Q: A tryptophan on one strand of the target sits among the loops of an antibody Fv. The target is a DUF2188 domain-containing protein from Bradyrhizobium japonicum.

Its sequence is: MRDYRVYVMGPDGHIEDRIEFWSKNDETAKKHAEQYVDGRDIELWHQDNKIAEFRTSKTASNGTDSSTAAQSRGETP

The starting Fv, numbered sequentially along each chain, is: VH: QVQLQQSGTELKKPGASVKISCKATGYTFTDYYMEWIKQRPGHGLEWIGEIYPGNGKPNYNENFKGKATFTANTSSNTVYMQLSSLTSEDSAVYYCARFEPGISLAYWGQGTLVTVSA VL: DIVMTQSQKFMSTSVGDRVSVTCKASQNLKYGVAWYQEKPGQSPKTLIYSGTNRMSGVPDRFTGSASGTDFTLTITNVQSEDLAEYFCQQADDDPYTFGGGTKLEIK

The two are predicted to dock like this:
Amino acid sequence: MRDYRVYVMGPDGHIEDRIEFWSKNDETAKKHAEQYVDGRDIELWHQDNKIAEFRTSKTASNGTDSSTAAQSRGETP
Amino acid sequence: QVQLQQSGTELKKPGASVKISCKATGYTFTDYYMEWIKQRPGHGLEWIGEIYPGNGKPNYNENFKGKATFTANTSSNTVYMQLSSLTSEDSAVYYCARFEPGISLAYWGQGTLVTVSA
Amino acid sequence: DIVMTQSQKFMSTSVGDRVSVTCKASQNLKYGVAWYQEKPGQSPKTLIYSGTNRMSGVPDRFTGSASGTDFTLTITNVQSEDLAEYFCQQADDDPYTFGGGTKLEIK
């Protein structure tokens, strides 16, 4: 098991919320983290490594546009 | 709602094999690990292993390697466990359960009774 | 393998009592334990996760606690429907082992 953090980003770029959970690996952690996207950008982290970003696109469509917050970038520092 | 529906009771002879199904509904089947649990009276619960339907890769408890084989069919949202070379030690109730990040086994199937007798 | 030990296989209590089911891990756990309730003729139900967190819909008379490698499920104001077997499980490393179970009987 590995521990993960989700940072929920406000429109001004500040962290509005922090959610902690554990999961088996980065792939399942990314899938789980998608559930916290609610019109705000989120970042998924493990320790000091950014695993993914989920951005609200300019279309901001839930479940109807593949460019929305369901998209994982899979970025790691 | 997440639901896990298992196949029915099996009566088998020693040396046979059995294949148990677990059909998942109410969530994205490929996003979560599915776990398999053995319950034998007087022996509690044993973790058999898991499969990730997103890539079809199983992971087995060493004690069940060669005994259990997991597969997943993403067209039917169903995972399978096959038990080979059955003995009386394999007589048990078998559960599928979905792993929930941050929780563990949050959703359980109803169980499948396998009875092995000569 | 992490060994989970529930030293009492059977416990007997009465309605209204307080009972504690114990579980000991063979090493420190980072993610605590899950507690499961298995009533006669039913599949297991998750009560507690990460040692102390109650699943939605679980009565607040069920409480999980931890001290080092000792984990406890406490049931206050025991009810007749609490007749069940209780299992702990660790989620730190595979194989994700369970305790041997504790059967709670209600007089």

What kind of evidence is there?

A: Every structure and binding outcome here is a computed prediction, with no assay behind it.

Q: VL S50, in CDR-L2, hydrogen-bonds to that tryptophan, target W22. Is VL S50Q a help, a hindrance or neither?

A: A predicted hindrance. The complex has no dependable pose, so the reason is a guess: glutamine may be too long to make serine's bond.

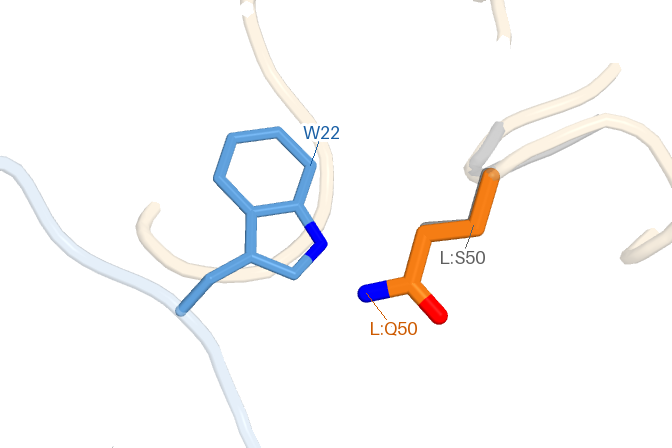
VL S50Q, overlaid on the earlier pose beside target W22, with the old side chain gray, the new one orange and the target blue. Throughout, dashed lines are the polar contacts of just the one model drawn; the discussion ignores those that don't recur across predictions.

Q: VH Y52 rests on target helix residues E27 and T28, and VH F99, in CDR-H3, on target M1, W22 and K24. Could VH Y52L with F99L cost some grip?

A: Yes, the predicted grip loosens, and the placement becomes uncertain. Leucine may cover less surface than either ring.

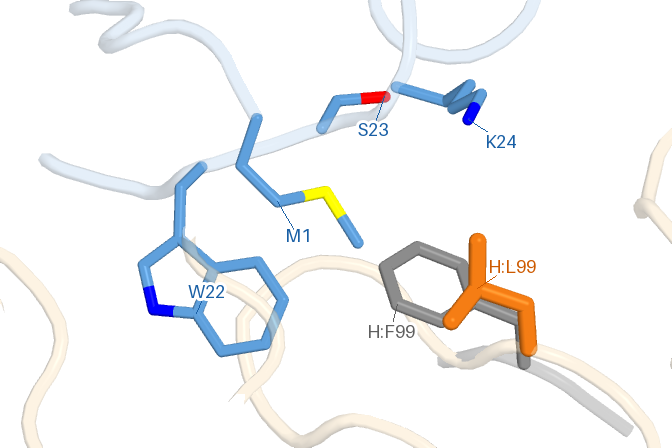
VH F99L with target M1, W22, S23 and K24.

Q: VH Y32, in CDR-H1, has no steady contact, while VL S50 bonds to target W22. Could VH Y32R with VL S50Y boost binding?

A: No, predicted binding drops sharply, with no clear pose. Tyrosine may crowd the tryptophan, or arginine may repel nearby target lysines.

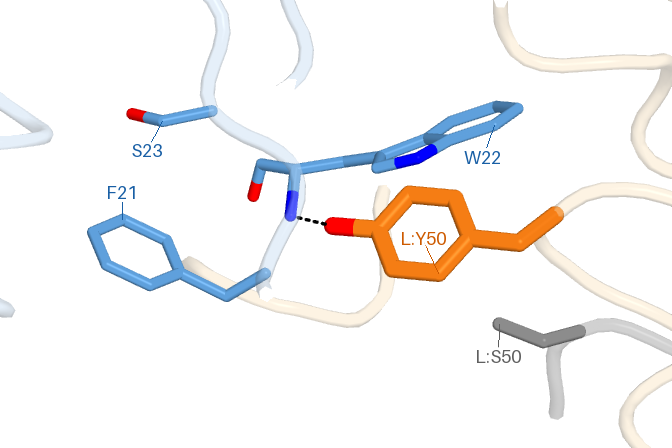
VL S50Y with target F21, W22 and S23.

Q: What do VH Y52R and F99W do to affinity, replacing the rings on the target helix and on target M1, W22 and K24?

A: They lower predicted affinity greatly, and the binder finds no settled position. Arginine near target K31 or an oversized ring at VH 99 could be responsible.

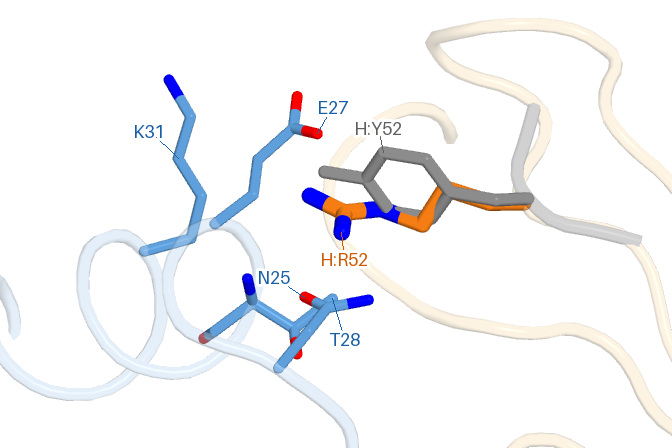
VH Y52R, overlaid on the earlier pose, with target N25, E27, T28 and K31.

Q: VH Y32 lacks a steady contact, and VH S104, in CDR-H3, only grazes target W22. What is the verdict on VH Y32D with S104M?

A: A predicted help, and both carry forward. VH M104 packs against the tryptophan, plausibly adding nonpolar burial. VH D32 has no steady contact, though its charge may suit the lysines nearby. Their shares cannot be separated.

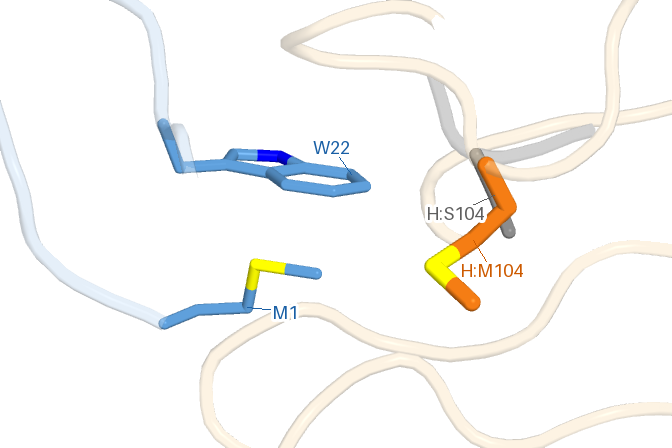
VH S104M with target M1 and W22.

Q: VH Y52 lies on the target helix, VH P101 on target S23 and H32, and VL Y31 on target M1, D3 and W22. Could VH Y52Q, VH P101K and VL Y31N weaken the hold?

A: Yes, the modelled hold is far weaker and the pose unresolved. Swapping rings for flexible polar chains probably sacrifices packing.

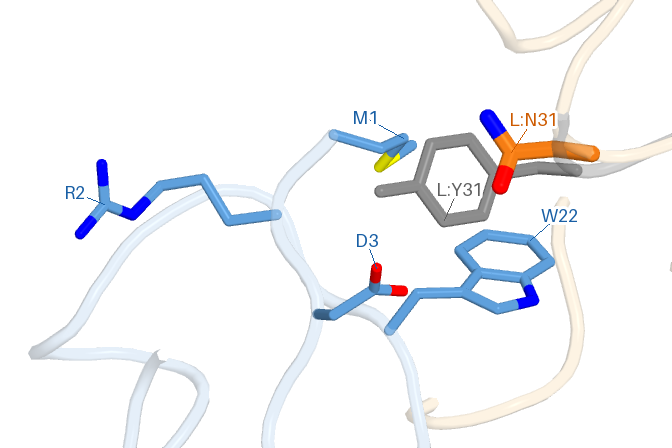
VL Y31N, overlaid on the earlier pose, with target M1, R2, D3 and W22.

Q: VH D31 leans on target K31, and VH M104 on target W22. Could VH D31E with M104V strengthen binding?

A: No, predicted binding falls. VH E31 only brushes target T28 and K31, while VH V104 still meets the tryptophan. VH T30, D32 and Y52 gain helix contacts, so contacts alone do not explain the loss.

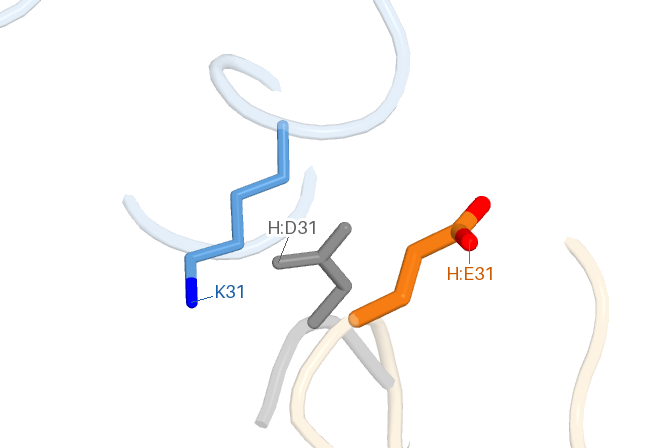
VH D31E with target K31.

Q: VH I103 skims target W22, and VL Y96, in CDR-L3, packs against target M1. How do VH I103L and VL Y96F affect affinity?

A: Computed affinity falls steeply. VH L103 has no steady contact, VL F96 just grazes target M1 and K24, and VL D92 loses its backbone bond to target M1. The tyrosine hydroxyl may help seat the target's N-terminus, though it is not tested alone.

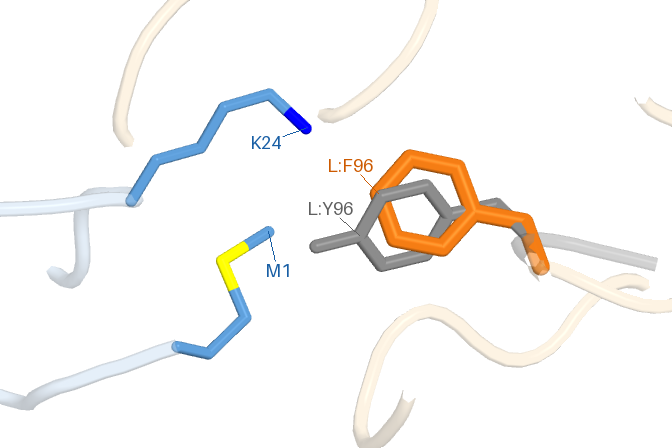
VL Y96F with target M1 and K24.

Q: VH Y33 lies against target K24 and T28 and hydrogen-bonds to target N25. VL S50 and A91 flank target W22. Do VH Y33V, VL S50N and VL A91N help or hinder?

A: They hinder badly in the prediction, leaving no reliable pose. Valine cannot supply tyrosine's hydroxyl, and the asparagines may crowd the tryptophan.

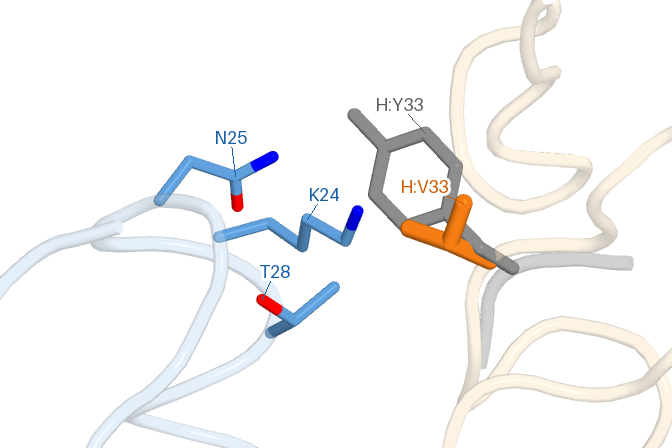
VH Y33V with target K24, N25 and T28.

Q: VH G102 makes a backbone-to-backbone hydrogen bond with target W22. Could VH G102L cost some grip?

A: Yes, the predicted grip slackens. The bond survives, leucine packs on target F21 and W22, and VH M104 reaches target M1. The contacts do not explain this, although a bulky side chain might strain the loop.

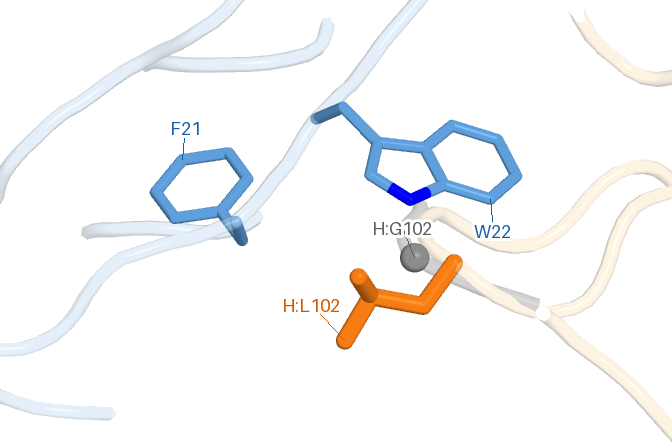
VH G102L with target F21 and W22.

Q: VH P101 touches target S23 and H32, VH I103 skims target W22, and VL S50 bonds to it. Could VH P101T, VH I103L and VL S50M boost binding?

A: No, predicted binding is much weaker, and the arrangement is uncertain. Losing proline may loosen CDR-H3, while methionine lacks serine's hydroxyl.

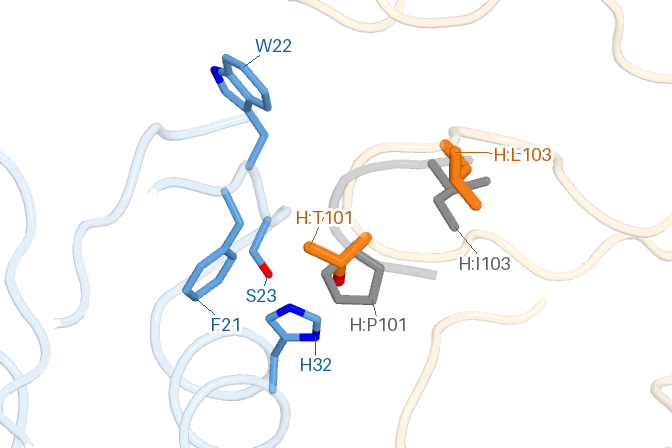
VH P101T and I103L with target F21, W22, S23 and H32.

Q: VH G102 pairs with the backbone of target W22, while VL T52 and M55 have no steady contacts. What do VH G102S, VL T52S and VL M55Q do to affinity?

A: They raise predicted affinity, giving the best design so far. VH S102 keeps the pairing, packs on the tryptophan and adds a hydrogen bond to its backbone. VH F99 also reaches target S23. A small hydroxyl plausibly suits this strand edge, but the VL substitutions, still out of contact, may contribute.

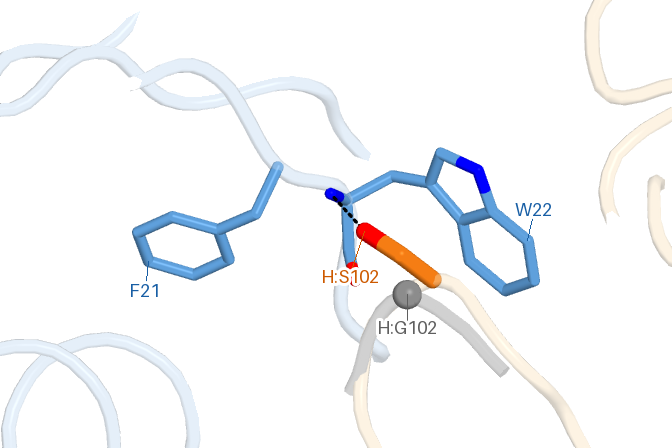
VH G102S with target F21 and W22.

Q: VH F99 now spans target M1, W22, S23 and K24. VL S50 bonds to the tryptophan, and VL D93 has no steady contact. What is the verdict on VH F99L, VL S50Q and VL D93Q?

A: A large predicted hindrance. Leucine keeps only target M1 and K24, VL Q50 packs without the hydrogen bond, and VL Q93 stays clear. VH M104 gains target M1, but VL Y96 leaves it to bond with target K24, which loses its salt bridge to VH E35. The smaller leucine may let the interface's center rearrange.

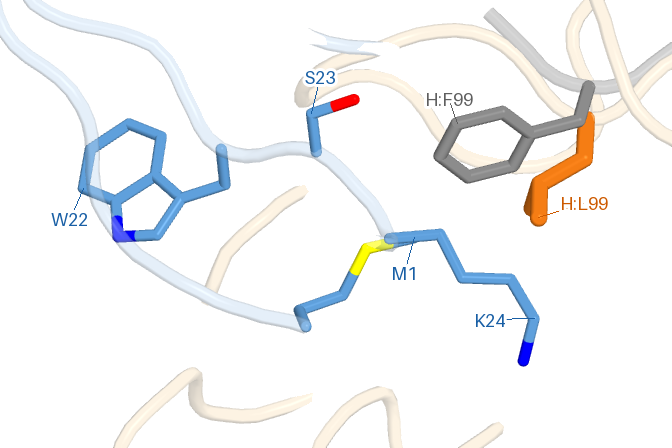
VH F99L with target M1, W22, S23 and K24.

Q: VH T30, in CDR-H1, makes no steady contact. Could VH T30D loosen the grip?

A: No, the predicted grip tightens, and the substitution is kept. Aspartate lightly touches target K31, and VH D32 now packs on target T28. Added negative charge probably draws the loop toward that lysine.

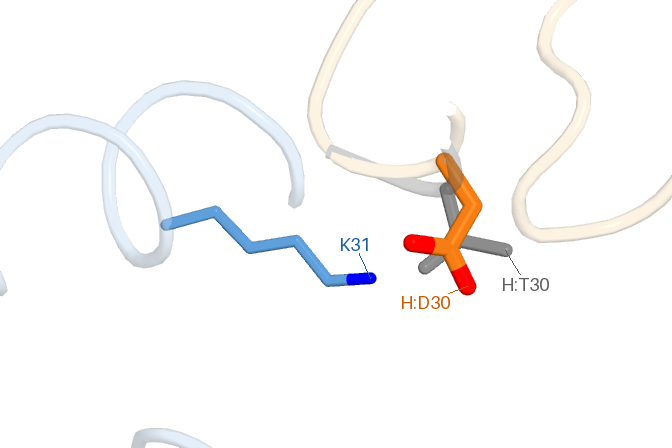
VH T30D with target K31.

Q: Could VH F99R, replacing the ring that lies across target M1, W22, S23 and K24, improve binding?

A: No, predicted binding suffers heavily. Arginine only brushes target M1, VH P101 loses target S23, and VL Y31 loses a hydrogen bond to target D3. Positive charge probably fits poorly between nonpolar side chains and a lysine.

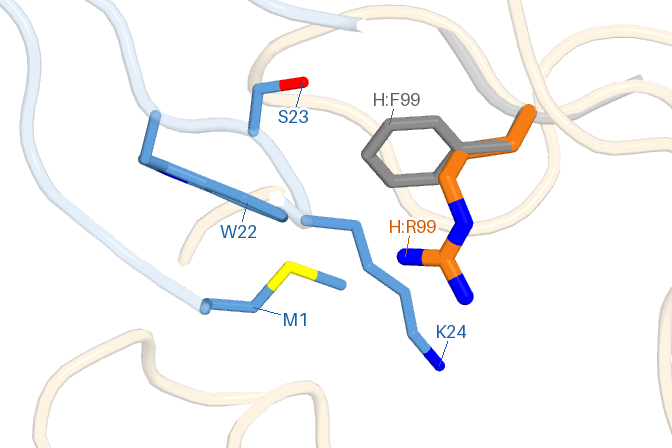
VH F99R with target M1, W22, S23 and K24.

Q: VL Y31, in CDR-L1, covers target M1, R2, D3 and W22, hydrogen-bonding to M1 and D3. VL S50 bonds to the tryptophan. What do VL Y31W and S50F do to affinity?

A: They lower it markedly in the model. VL W31 keeps the packing and the bond to target M1, but none to target D3. VL F50 packs on target M1 and W22 without a hydrogen bond. Extra aromatic surface apparently cannot replace these polar links.

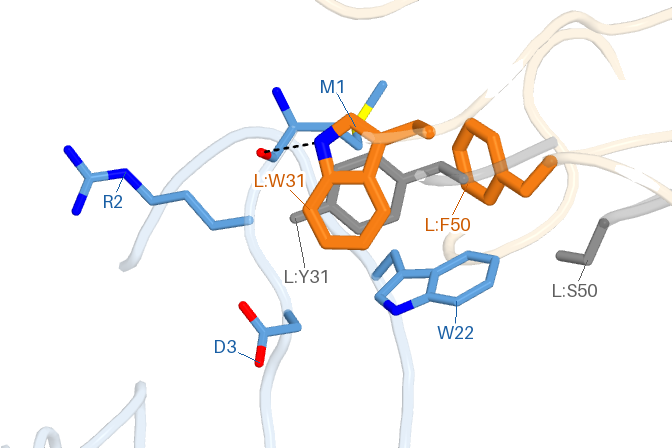
VL Y31W and S50F with target M1, R2, D3 and W22.

Q: VH D30 grazes target K31, and VL S50 bonds to target W22. Are VH D30S and VL S50R a help or a hindrance?

A: A severe predicted hindrance. VH S30 still grazes the lysine, and VL R50 trades the hydrogen bond for packing. VH M104 gains target M1, while VH F99 loses target S23. The missing charge and missing bond may both matter.

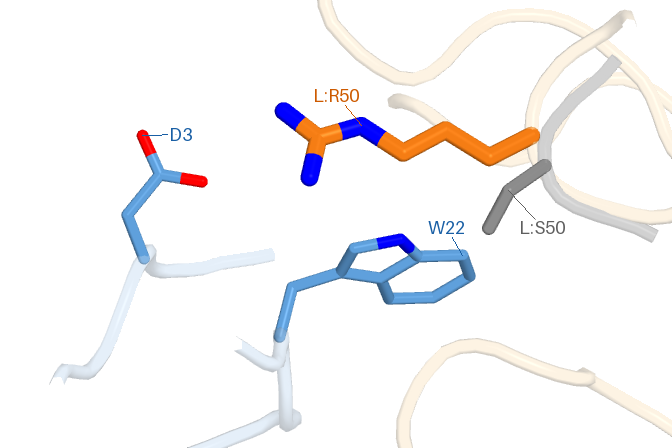
VL S50R with target D3 and W22.

Q: VL D92 pairs its backbone with that of target M1. Could VL D92W cost some grip?

A: Yes, the predicted grip is far looser, with no trustworthy pose. Tryptophan may obstruct the target's N-terminus, and it removes a charge that could attract it.

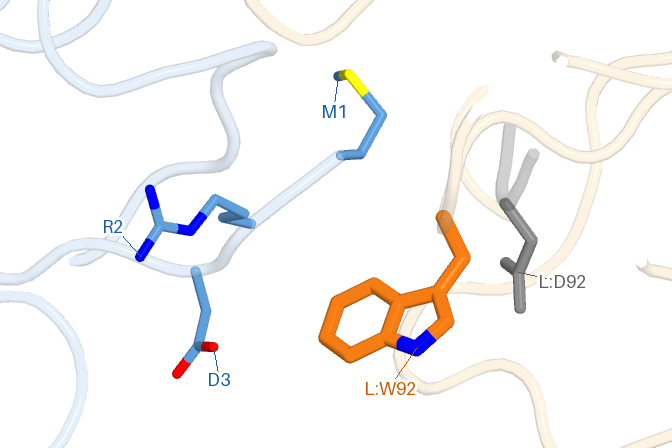
VL D92W with target M1, R2 and D3.

Q: Which design is best overall?

A: The one carrying VH T30D, Y32D, G102S and S104M with VL T52S and M55Q. Its predicted binding is far better than the start's, and its modelled interface is confident, including a salt bridge from VH D31 to target K31.

Its sequence is: VH: QVQLQQSGTELKKPGASVKISCKATGYTFDDDYMEWIKQRPGHGLEWIGEIYPGNGKPNYNENFKGKATFTANTSSNTVYMQLSSLTSEDSAVYYCARFEPSIMLAYWGQGTLVTVSA VL: DIVMTQSQKFMSTSVGDRVSVTCKASQNLKYGVAWYQEKPGQSPKTLIYSGSNRQSGVPDRFTGSASGTDFTLTITNVQSEDLAEYFCQQADDDPYTFGGGTKLEIK

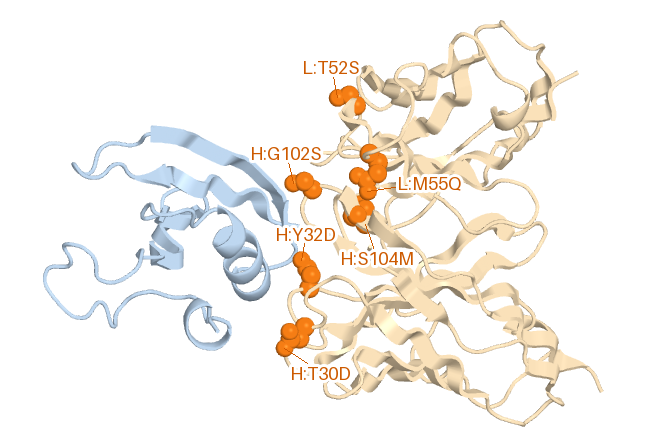
The final complex, with the target pale blue, the binder pale orange and side chains that differ from the start as orange spheres.

Q: What does this target want from a binder?

A: The predictions favor enclosing target W22 with aromatic VH F99 and VL Y31, nonpolar VH M104 and VL A91, and small hydrogen-bonding serines at VH 102 and VL 50. They favor acids facing the lysines: VH E35 and E50 for target K24, and VH D30 and D31 for target K31. VH Y33, Y52 and P101 cover the helix and adjoining residues, while VL K30, Y31, D92 and Y96 hold the target's first residues.

They disfavor arginine at VH 99, leucine at VH 102, tryptophan at VL 92 and enlarging VL S50. Designs that replace the interface tyrosines also fare worse, though always with other substitutions alongside.